Editing a minibinder against a tRNA 2'-O-methylase

The target is a tRNA 2'-O-methylase from Bacteria candidate phyla, possibly a single domain of it: MKNIKFVKNTIKKECEDLGNVEDWFYRDHLLTVEKFAKELLRKLPAADEEILMLSVWLHDIQRVRGIKGDHAAAGAEEASRFLAELGYDKKIITAVKENIESHRCNSDDKMPSTIEGKILASADAMSHFVNDFYLDIATTSGKSTKQFKKWALEKIDRDYNKKIFFDFAKKMVEKQHDIILRFLEL

The starting binder has 67 residues: MSDESRKILVDNLSELIEVMSSLGFPPEVDRLRRVIENASRTSEEEIREEFKKALRAYFEYLERESS

Co-folded model of the target and the binder:
Amino acid sequence: MKNIKFVKNTIKKECEDLGNVEDWFYRDHLLTVEKFAKELLRKLPAADEEILMLSVWLHDIQRVRGIKGDHAAAGAEEASRFLAELGYDKKIITAVKENIESHRCNSDDKMPSTIEGKILASADAMSHFVNDFYLDIATTSGKSTKQFKKWALEKIDRDYNKKIFFDFAKKMVEKQHDIILRFLEL
Amino acid sequence: MSDESRKILVDNLSELIEVMSSLGFPPEVDRLRRVIENASRTSEEEIREEFKKALRAYFEYLERESS
């Protein structure tokens, strides 16, 4: 696990320096995903911590580096390249790549098949309920309230019912989910 | 900022004001009505920030109600 801190610090610095993401992205999204991933890991000790933490810090590398293309697939390829440059073995690179490819859990993606992939998808979705994700989209997307609510009803269903793979994890954010859903149904 | 973008934000705020008014947020409602009144003289960023503040207050109300 020699390079997890280096990977984290590299992504942090790139969020700050490259200008492809807002100032809040590291602080409010990536740190929150890390927090939930660590909480889930404590309850799921079969998960490989190194594979999980690499997956957490690299899952949005496509946005951080401003890479064109499909978010999951292009991000997985870039993460694979980055880890290869750092000298990670192929088993770790393959596992992280697969976790990133599957983390969105939409109809076009391969679904998570490993415990680390399920934790990543779960932690990513959980972060949306406790940070400003829905508030930011409501205020910055240019959508009318009707357009926003239609989009958000579909997004909240995927985040809560498809991306969170553990009942105990759903309970951790259930109150926040219910609050957002009440707003969307008004 | 374009007139259309500002109009969308103002329309969204007006809808939120109706909900908050029915729930008894008079100080926030009065402030938000002033934001709408002055929208043509207010930056889009400032309008968005007021909207986000109002949404956060509404979510905090819903959180307290569910406790």
């Amino acid at each position: 696990m020699k390079n997890i801190k280096f990977v984290k610090n590299t992504i942090k610095k790139e969020c700050e320096d490259l200008g492809n993401v807002e100032d809040w992205f590291y602080r409010d999204h990536l740190l929150t995903v890390e927090k939930f991933a660590k909480e889930l890991l404590r309850k799921l000790p079969a998960a490989d911590e190194e594979i999980l933490m690499l997956s957490v810090w690299l899952h949005d590398i496509q946005r951080v580096r401003g890479i064109k293309g499909d978010h999951a697939a292009a991000g997985a390829e870039e993460a694979s390249r980055f880890l290869a440059e750092l000298g990670y073995d192929k088993k770790i690179i393959t596992a992280v790549k697969e976790n990133i490819e599957s983390h969105r859990c939409n109809s076009d993606d391969k679904m998570p098949s490993t415990i680390e992939g399920k934790i990543l998808a779960s932690a990513d979705a959980m972060s949306h309920f406790v940070n400003d994700f829905y508030l930011d989209i409501a205020t910055t997307s240019g959508k009318s309230t009707k357009q926003f609510k239609k989009w958000a009803l579909e997004k909240i269903d995927r985040d809560y019912n498809k991306k969170i793979f553990f009942d105990f994890a759903k309970k951790m954010v259930e109150k926040q989910h219910d609050i957002i859903l009440r707003f969307l149904e008004l | 900022m374009s007139d259309e973008s500002r109009k969308i934000l103002v329309d969204n705020l007006s809808e939120l004001i109706e909900v908050m008014s029915s729930l008894g947020f008079p100080p926030e409602v009065d402030r938000l009505r002033r934001v709408i009144e002055n929208a043509s003289r207010t930056s889009e960023e400032e309008i968005r920030e007021e909207f986000k503040k109002a949404l956060r207050a509404y979510f905090e109300y819903l959180e307290r109600e569910s406790s």

The site is largely helical. The binder's third helix lies across the target's hydrophobic Leu135, Ile179 and Phe183, with salt bridges to Asp132, Asp136 and Arg182, while its first helix meets the target's Lys143, Ser144 and Thr145. All structures and outcomes here come from prediction, and none has been measured. Each trial edits the best binder so far, called the reference.

Trial 1. Leu9Ser with Leu55Ile is expected to hurt greatly. Binder position 9, in the first helix, only grazes the target's Thr139 either way, and position 55, in the third, still packs against the target's Leu135 and Phe183. The contacts explain little, though serine may weaken the binder's core and beta-branched isoleucine may fit less well.

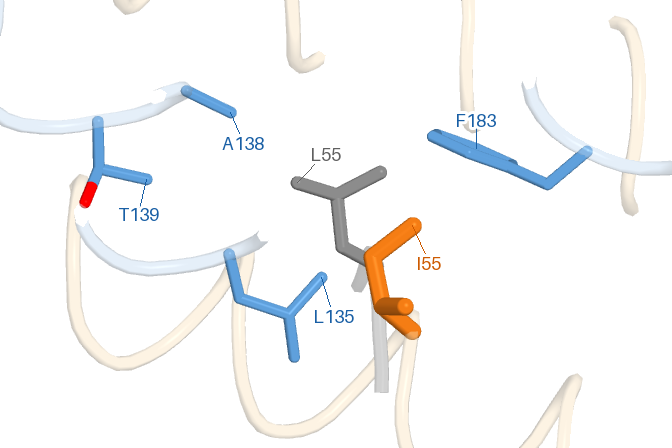
Leu55Ile near the target's Leu135, Thr139 and Phe183, with the old side chain gray, the new one orange and target residues blue. The close-ups each come from a single predicted structure, whose polar contacts are dashed; the text follows the consensus of the predictions, so the two can differ.

Trial 2. Together, Lys7Gln, Phe59Tyr and Glu63Tyr are expected to help, and they enter the reference. Binder position 7 has no lasting target contact. In the third helix, Tyr59 keeps the target's Ile179 and Phe183 but leaves Leu135, while Tyr63 adds Lys175 to its contact with Ile179. A ring plausibly covers those side chains better than glutamate does, but no edit is isolated.

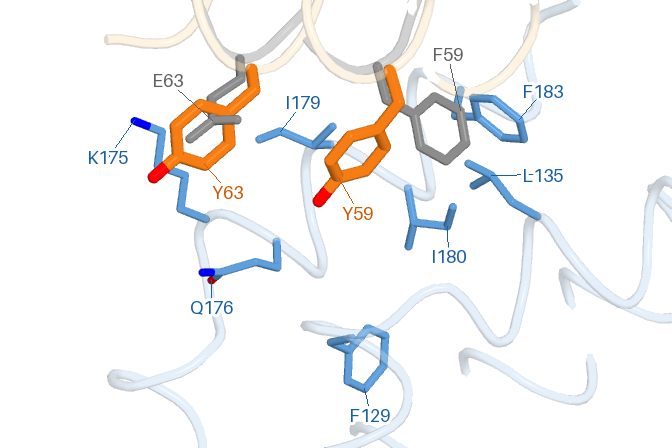
Phe59Tyr and Glu63Tyr beside the target's Leu135, Lys175, Ile179 and Phe183.

Trial 3. Glu15Asp with Glu50Gln is expected to help, and both are kept. The binder's Asp15 hydrogen-bonds to and packs against the target's Thr145, as glutamate did, and position 50 stays off the target. A shorter side chain may make the bond with less loss of freedom, but the contacts show no clear cause.

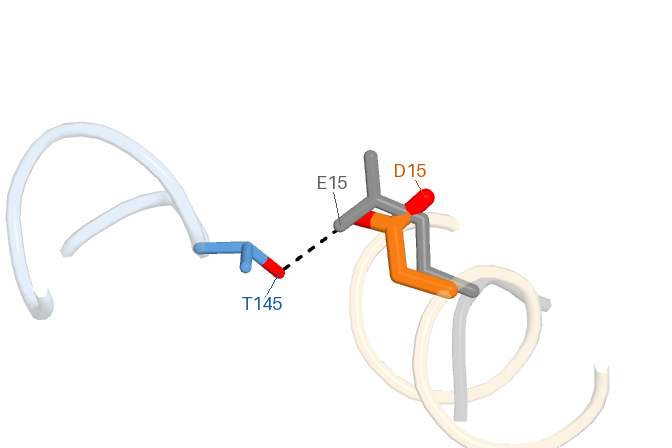
Glu15Asp next to the target's Thr145.

Trial 4. Asn12Phe with Leu55Pro is expected to hurt badly, and no reliable binding arrangement emerges. The binder's Asn12 hydrogen-bonds to the backbone of the target's Lys143 and Thr145 and to the Thr145 side chain, which a phenyl ring cannot do. Proline may disrupt the third helix where Leu55 meets the target's Leu135 and Phe183. Either could suffice.

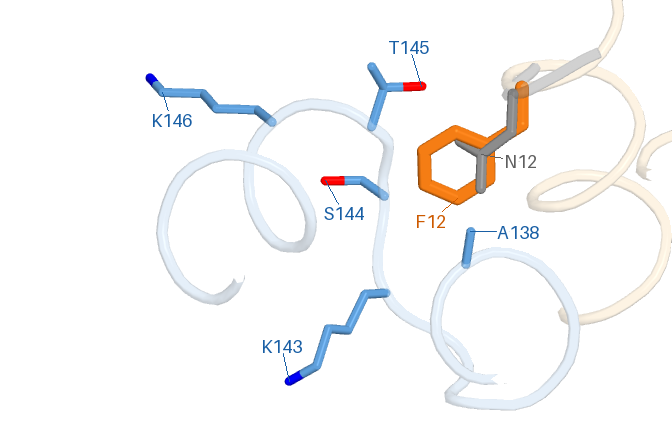
Asn12Phe, overlaid on the reference pose, near the target's Lys143, Ser144 and Thr145.

Trial 5. Val19Ile is expected to make little difference, so valine stays. Both side chains reach from the binder's first helix to the target's Leu186, and the extra carbon apparently adds nothing useful.

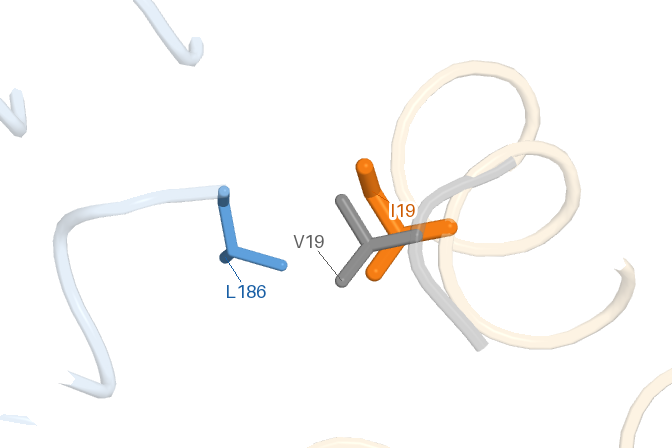
Val19Ile beside the target's Leu186.

Trial 6. Leu16Tyr with Arg48Gln is expected to be roughly neutral and is not kept. The binder's Tyr16 rests on the target's Leu186, which leucine only brushed. In the third helix, Gln48 retains the target's Thr140 but loses arginine's packing and backbone hydrogen bond at Thr139. Gain and loss may cancel, or both may be minor.

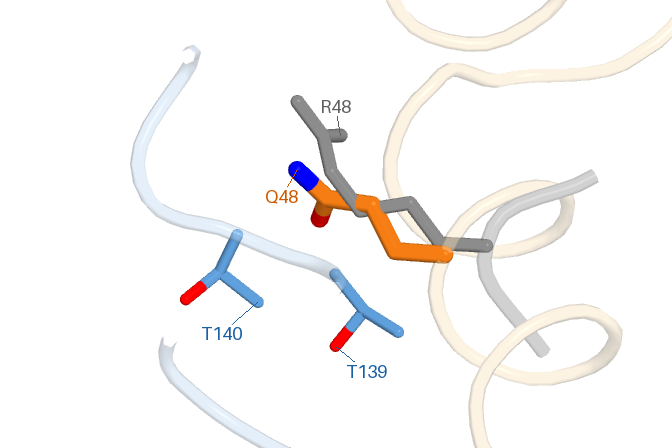
Arg48Gln near the target's Thr139 and Thr140.

Trial 7. Combining Asn12Gln, Asp15Ser and Glu65Gly is expected to hurt severely, leaving the binder's placement uncertain. The edits alter both binder residues that hydrogen-bond to the target's Thr145 and remove the carboxylate that pairs with its Arg182. This trial cannot divide the blame.

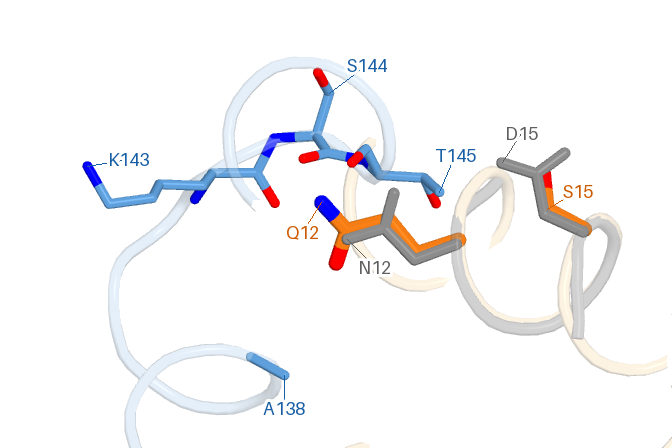
Asn12Gln and Asp15Ser, overlaid on the reference pose, by the target's Lys143, Ser144 and Thr145.

Trial 8. Tyr58Asn is expected to hurt and is dropped. From the binder's third helix, tyrosine covers the target's Phe183 and Leu186. Asparagine reaches only Phe183, and the binder's Leu62 also loses the target's Arg182. A small polar amide is probably a poor partner for this nonpolar surface.

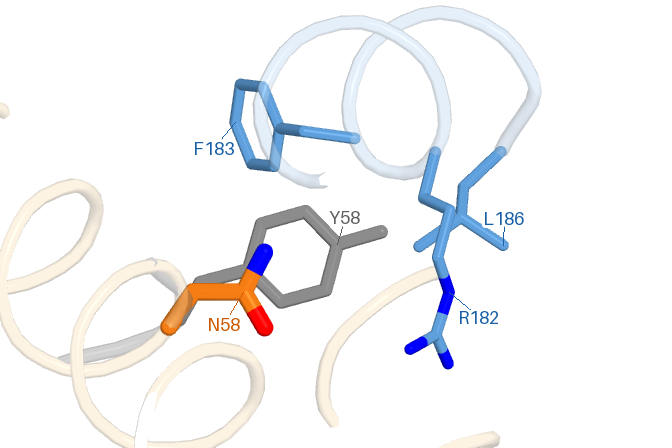
Tyr58Asn beside the target's Arg182, Phe183 and Leu186.

Trial 9. Leu9Trp with Leu55Tyr is expected to hurt greatly. The binder's Trp9 now presses on the target's Ala138 and Thr139, and Tyr55 still meets Leu135 and Phe183. However, the binder shifts, and its Asn12 loses the backbone hydrogen bonds to the target's Lys143 and Thr145. The added bulk seems to buy packing at the expense of polar alignment.

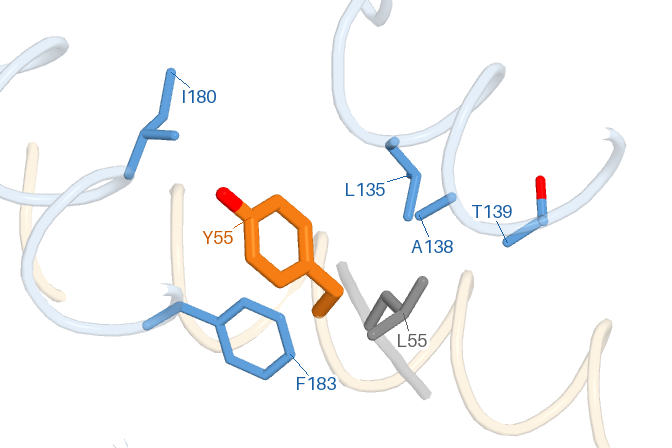
Leu55Tyr among the target's Leu135, Ala138, Thr139 and Phe183.

Trial 10. Asn12Gln alone is expected to hurt greatly. The binder's glutamine keeps the hydrogen bond to the target's Lys143 backbone but loses those to Thr145, along with the packing on Ser144. The amide is the same, so its reach is the likely problem. This edit could by itself account for much of the damage in trial 7.

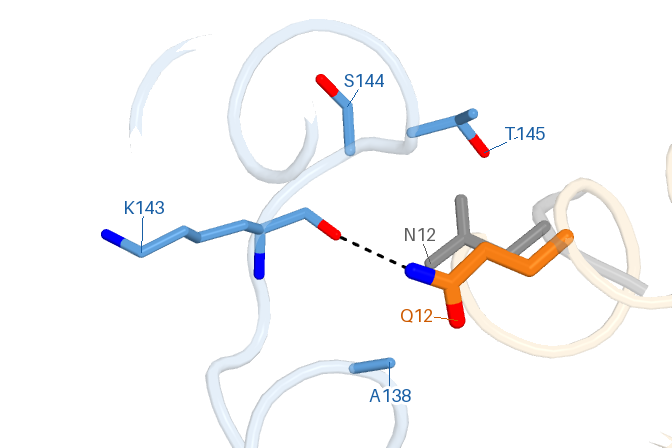
Asn12Gln against the target's Lys143, Ser144 and Thr145.

Trial 11. Lys52Arg with Tyr58Ile is expected to change little, and the reference stands. The binder's Arg52 keeps the salt bridge to the target's Asp136, gives up Asp132 and touches Thr139. Ile58, like asparagine in trial 8, keeps Phe183 and loses Leu186. Nonpolar character may therefore matter more at 58 than reach, unless Arg52 is compensating.

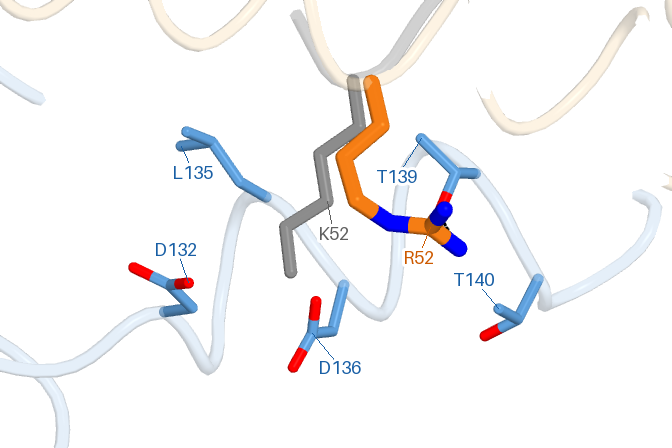
Lys52Arg near the target's Asp132, Asp136 and Thr139.

Trial 12. Phe51His with Tyr59Val is expected to help, and both are carried forward. The binder's His51 packs on the target's Thr139 as phenylalanine did, while Val59 meets Phe183 where tyrosine met Ile179. A more polar ring may suit the threonine, or a smaller side chain may let the third helix settle; the effects are not separated.

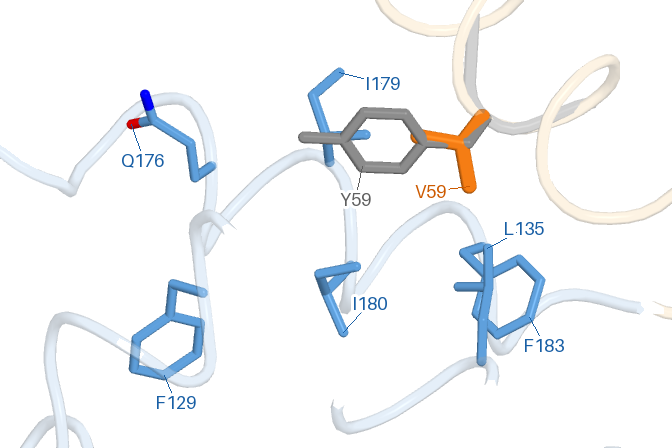
Tyr59Val near the target's Leu135, Ile179 and Phe183.

Trial 13. Glu28Asp is expected to leave binding about the same and is not adopted. The position lies in the binder's second helix, keeps its charge and has no sustained target contact in either form.

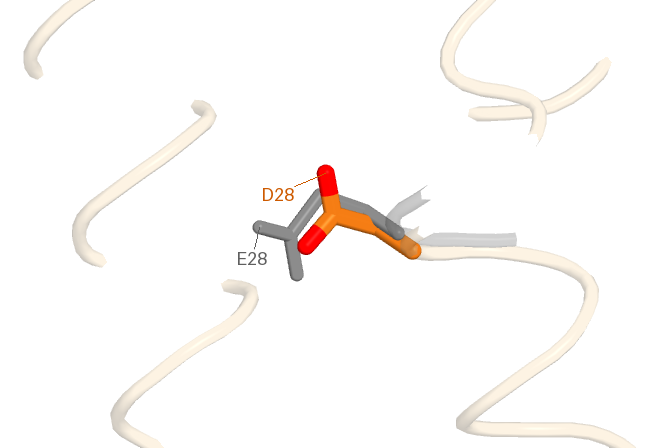
Glu28Asp, with no target residue close enough to draw.

Trial 14. Ile8Glu with Tyr63Leu is expected to hurt a great deal. The binder's Ile8 skims the target's loop from Gly142 to Ser144, which glutamate does not. Leu63 keeps the target's Ile179 but loses Lys175 and Gln176. Losing the broad ring is a plausible cause, but so is disturbing the first helix, whose Asp15 stops packing on the target's Thr145.

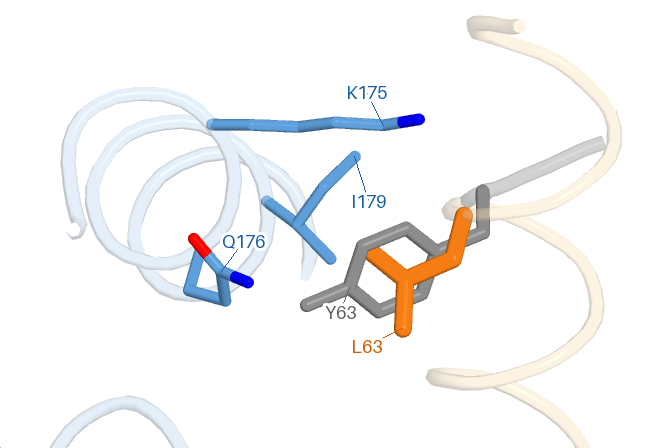
Tyr63Leu beside the target's Lys175, Gln176 and Ile179.

Trial 15. Asn12Ile is expected to hurt severely. The binder's isoleucine still touches the target's Ser144, but its side chain cannot hydrogen-bond to Lys143 or Thr145. With the glutamine result, this suggests that the position needs both a polar group and the proper length.

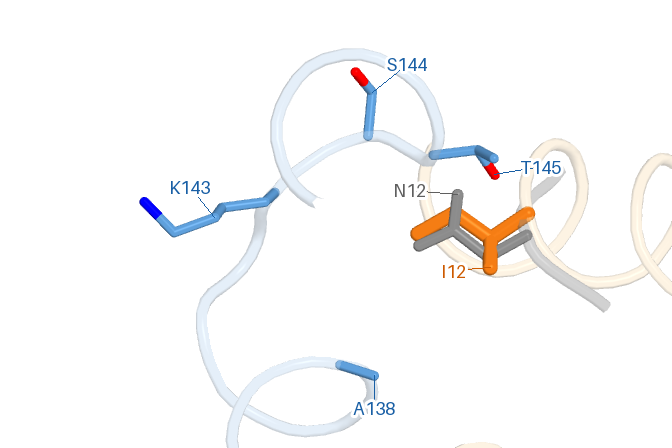
Asn12Ile by the target's Lys143, Ser144 and Thr145.

Trial 16. The combination of Leu55Phe, Arg56Glu and Tyr63Phe is expected to hurt badly, and no dependable complex is predicted. The binder's Phe55 may crowd the target's Leu135 and Phe183, Glu56 puts a negative charge where arginine paired with Asp132, and Phe63 removes a hydroxyl near Lys175. Crowding and repulsion are both credible, though unproven.

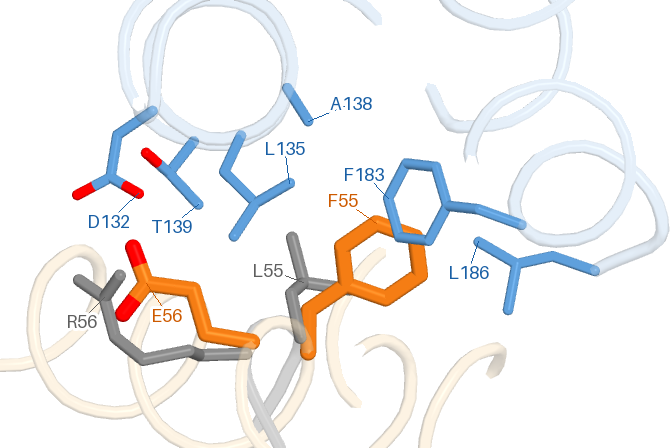
Leu55Phe and Arg56Glu, overlaid on the reference pose, near the target's Asp132, Leu135 and Phe183.

Trial 17. Val19Ile with Arg56Tyr is expected to hurt and is set aside. The binder's Ile19 keeps the target's Leu186 and was neutral in trial 5, so suspicion falls on position 56. Tyrosine hydrogen-bonds to the target's Asp132 and packs on it and Leu135, but this apparently does not replace arginine's salt bridge.

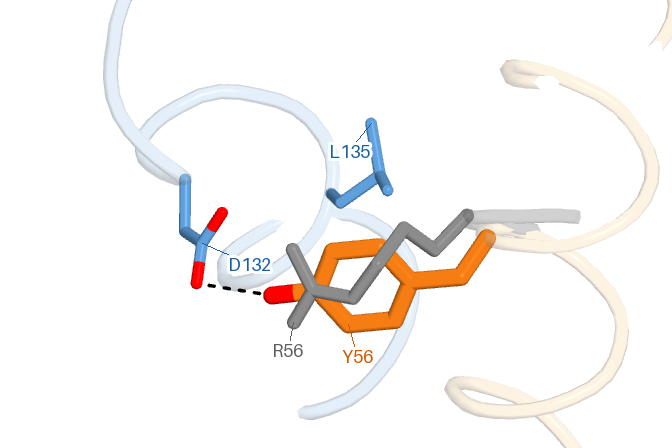
Arg56Tyr next to the target's Asp132 and Leu135.

Trial 18. Val19Pro is expected to help and is kept. The binder's proline packs on the target's Leu186 just as valine and isoleucine do, so the contacts do not explain the gain. Proline may subtly reshape this part of the first helix.

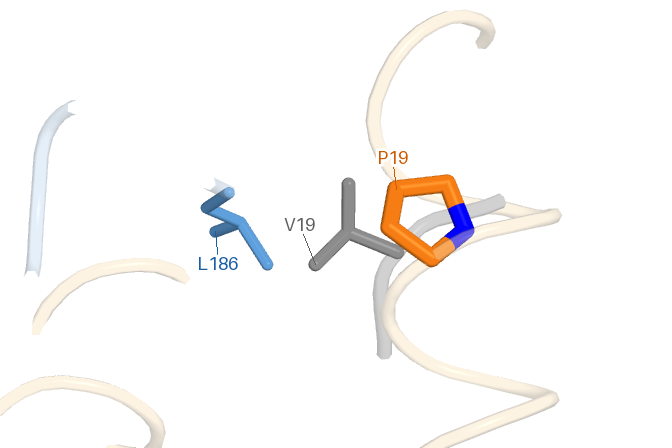
Val19Pro beside the target's Leu186.

The best design carries Lys7Gln, Glu15Asp, Val19Pro, Glu50Gln, Phe51His, Tyr59Val and Glu63Tyr. It is expected to be far better than the start, and its interface is predicted with confidence: MSDESRQILVDNLSDLIEPMSSLGFPPEVDRLRRVIENASRTSEEEIREQHKKALRAYVEYLYRESS

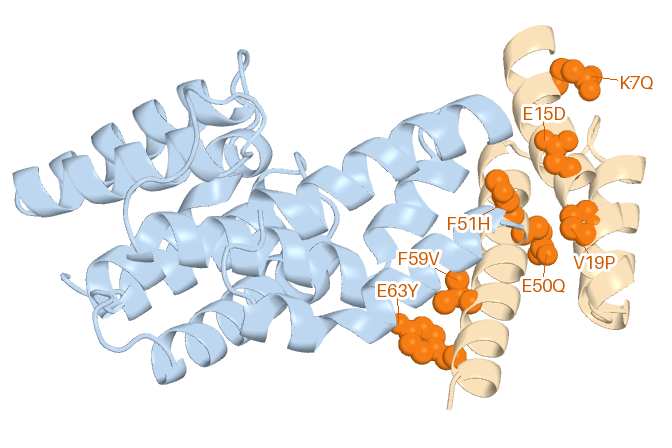
The final complex, with the target pale blue, the binder pale orange and side chains that differ from the start as orange spheres.

Against this target, the predictions most clearly favor asparagine at binder position 12, bonding to the target's Lys143 and Thr145, with Asp15 alongside. Over the target's Leu135 and Phe183 they favor Leu55: every replacement fares much worse, although each comes with other edits. They also favor a nonpolar side chain at binder position 58 and proline at 19, facing the target's Phe183 and Leu186. The best design adds His51 on the target's Thr139, a compact Val59 on Phe183 and Tyr63 across Lys175 and Ile179, each supported only in combination.

Around this packing, the predictions favor positive charges at binder positions 52 and 56, opposite the target's Asp132 and Asp136, and the best design retains Glu65 opposite Arg182. The changes to avoid are a longer or nonpolar side chain at 12, a small polar one at 58 and, probably, extra bulk or proline at 55 and loss of the positive charge at 56.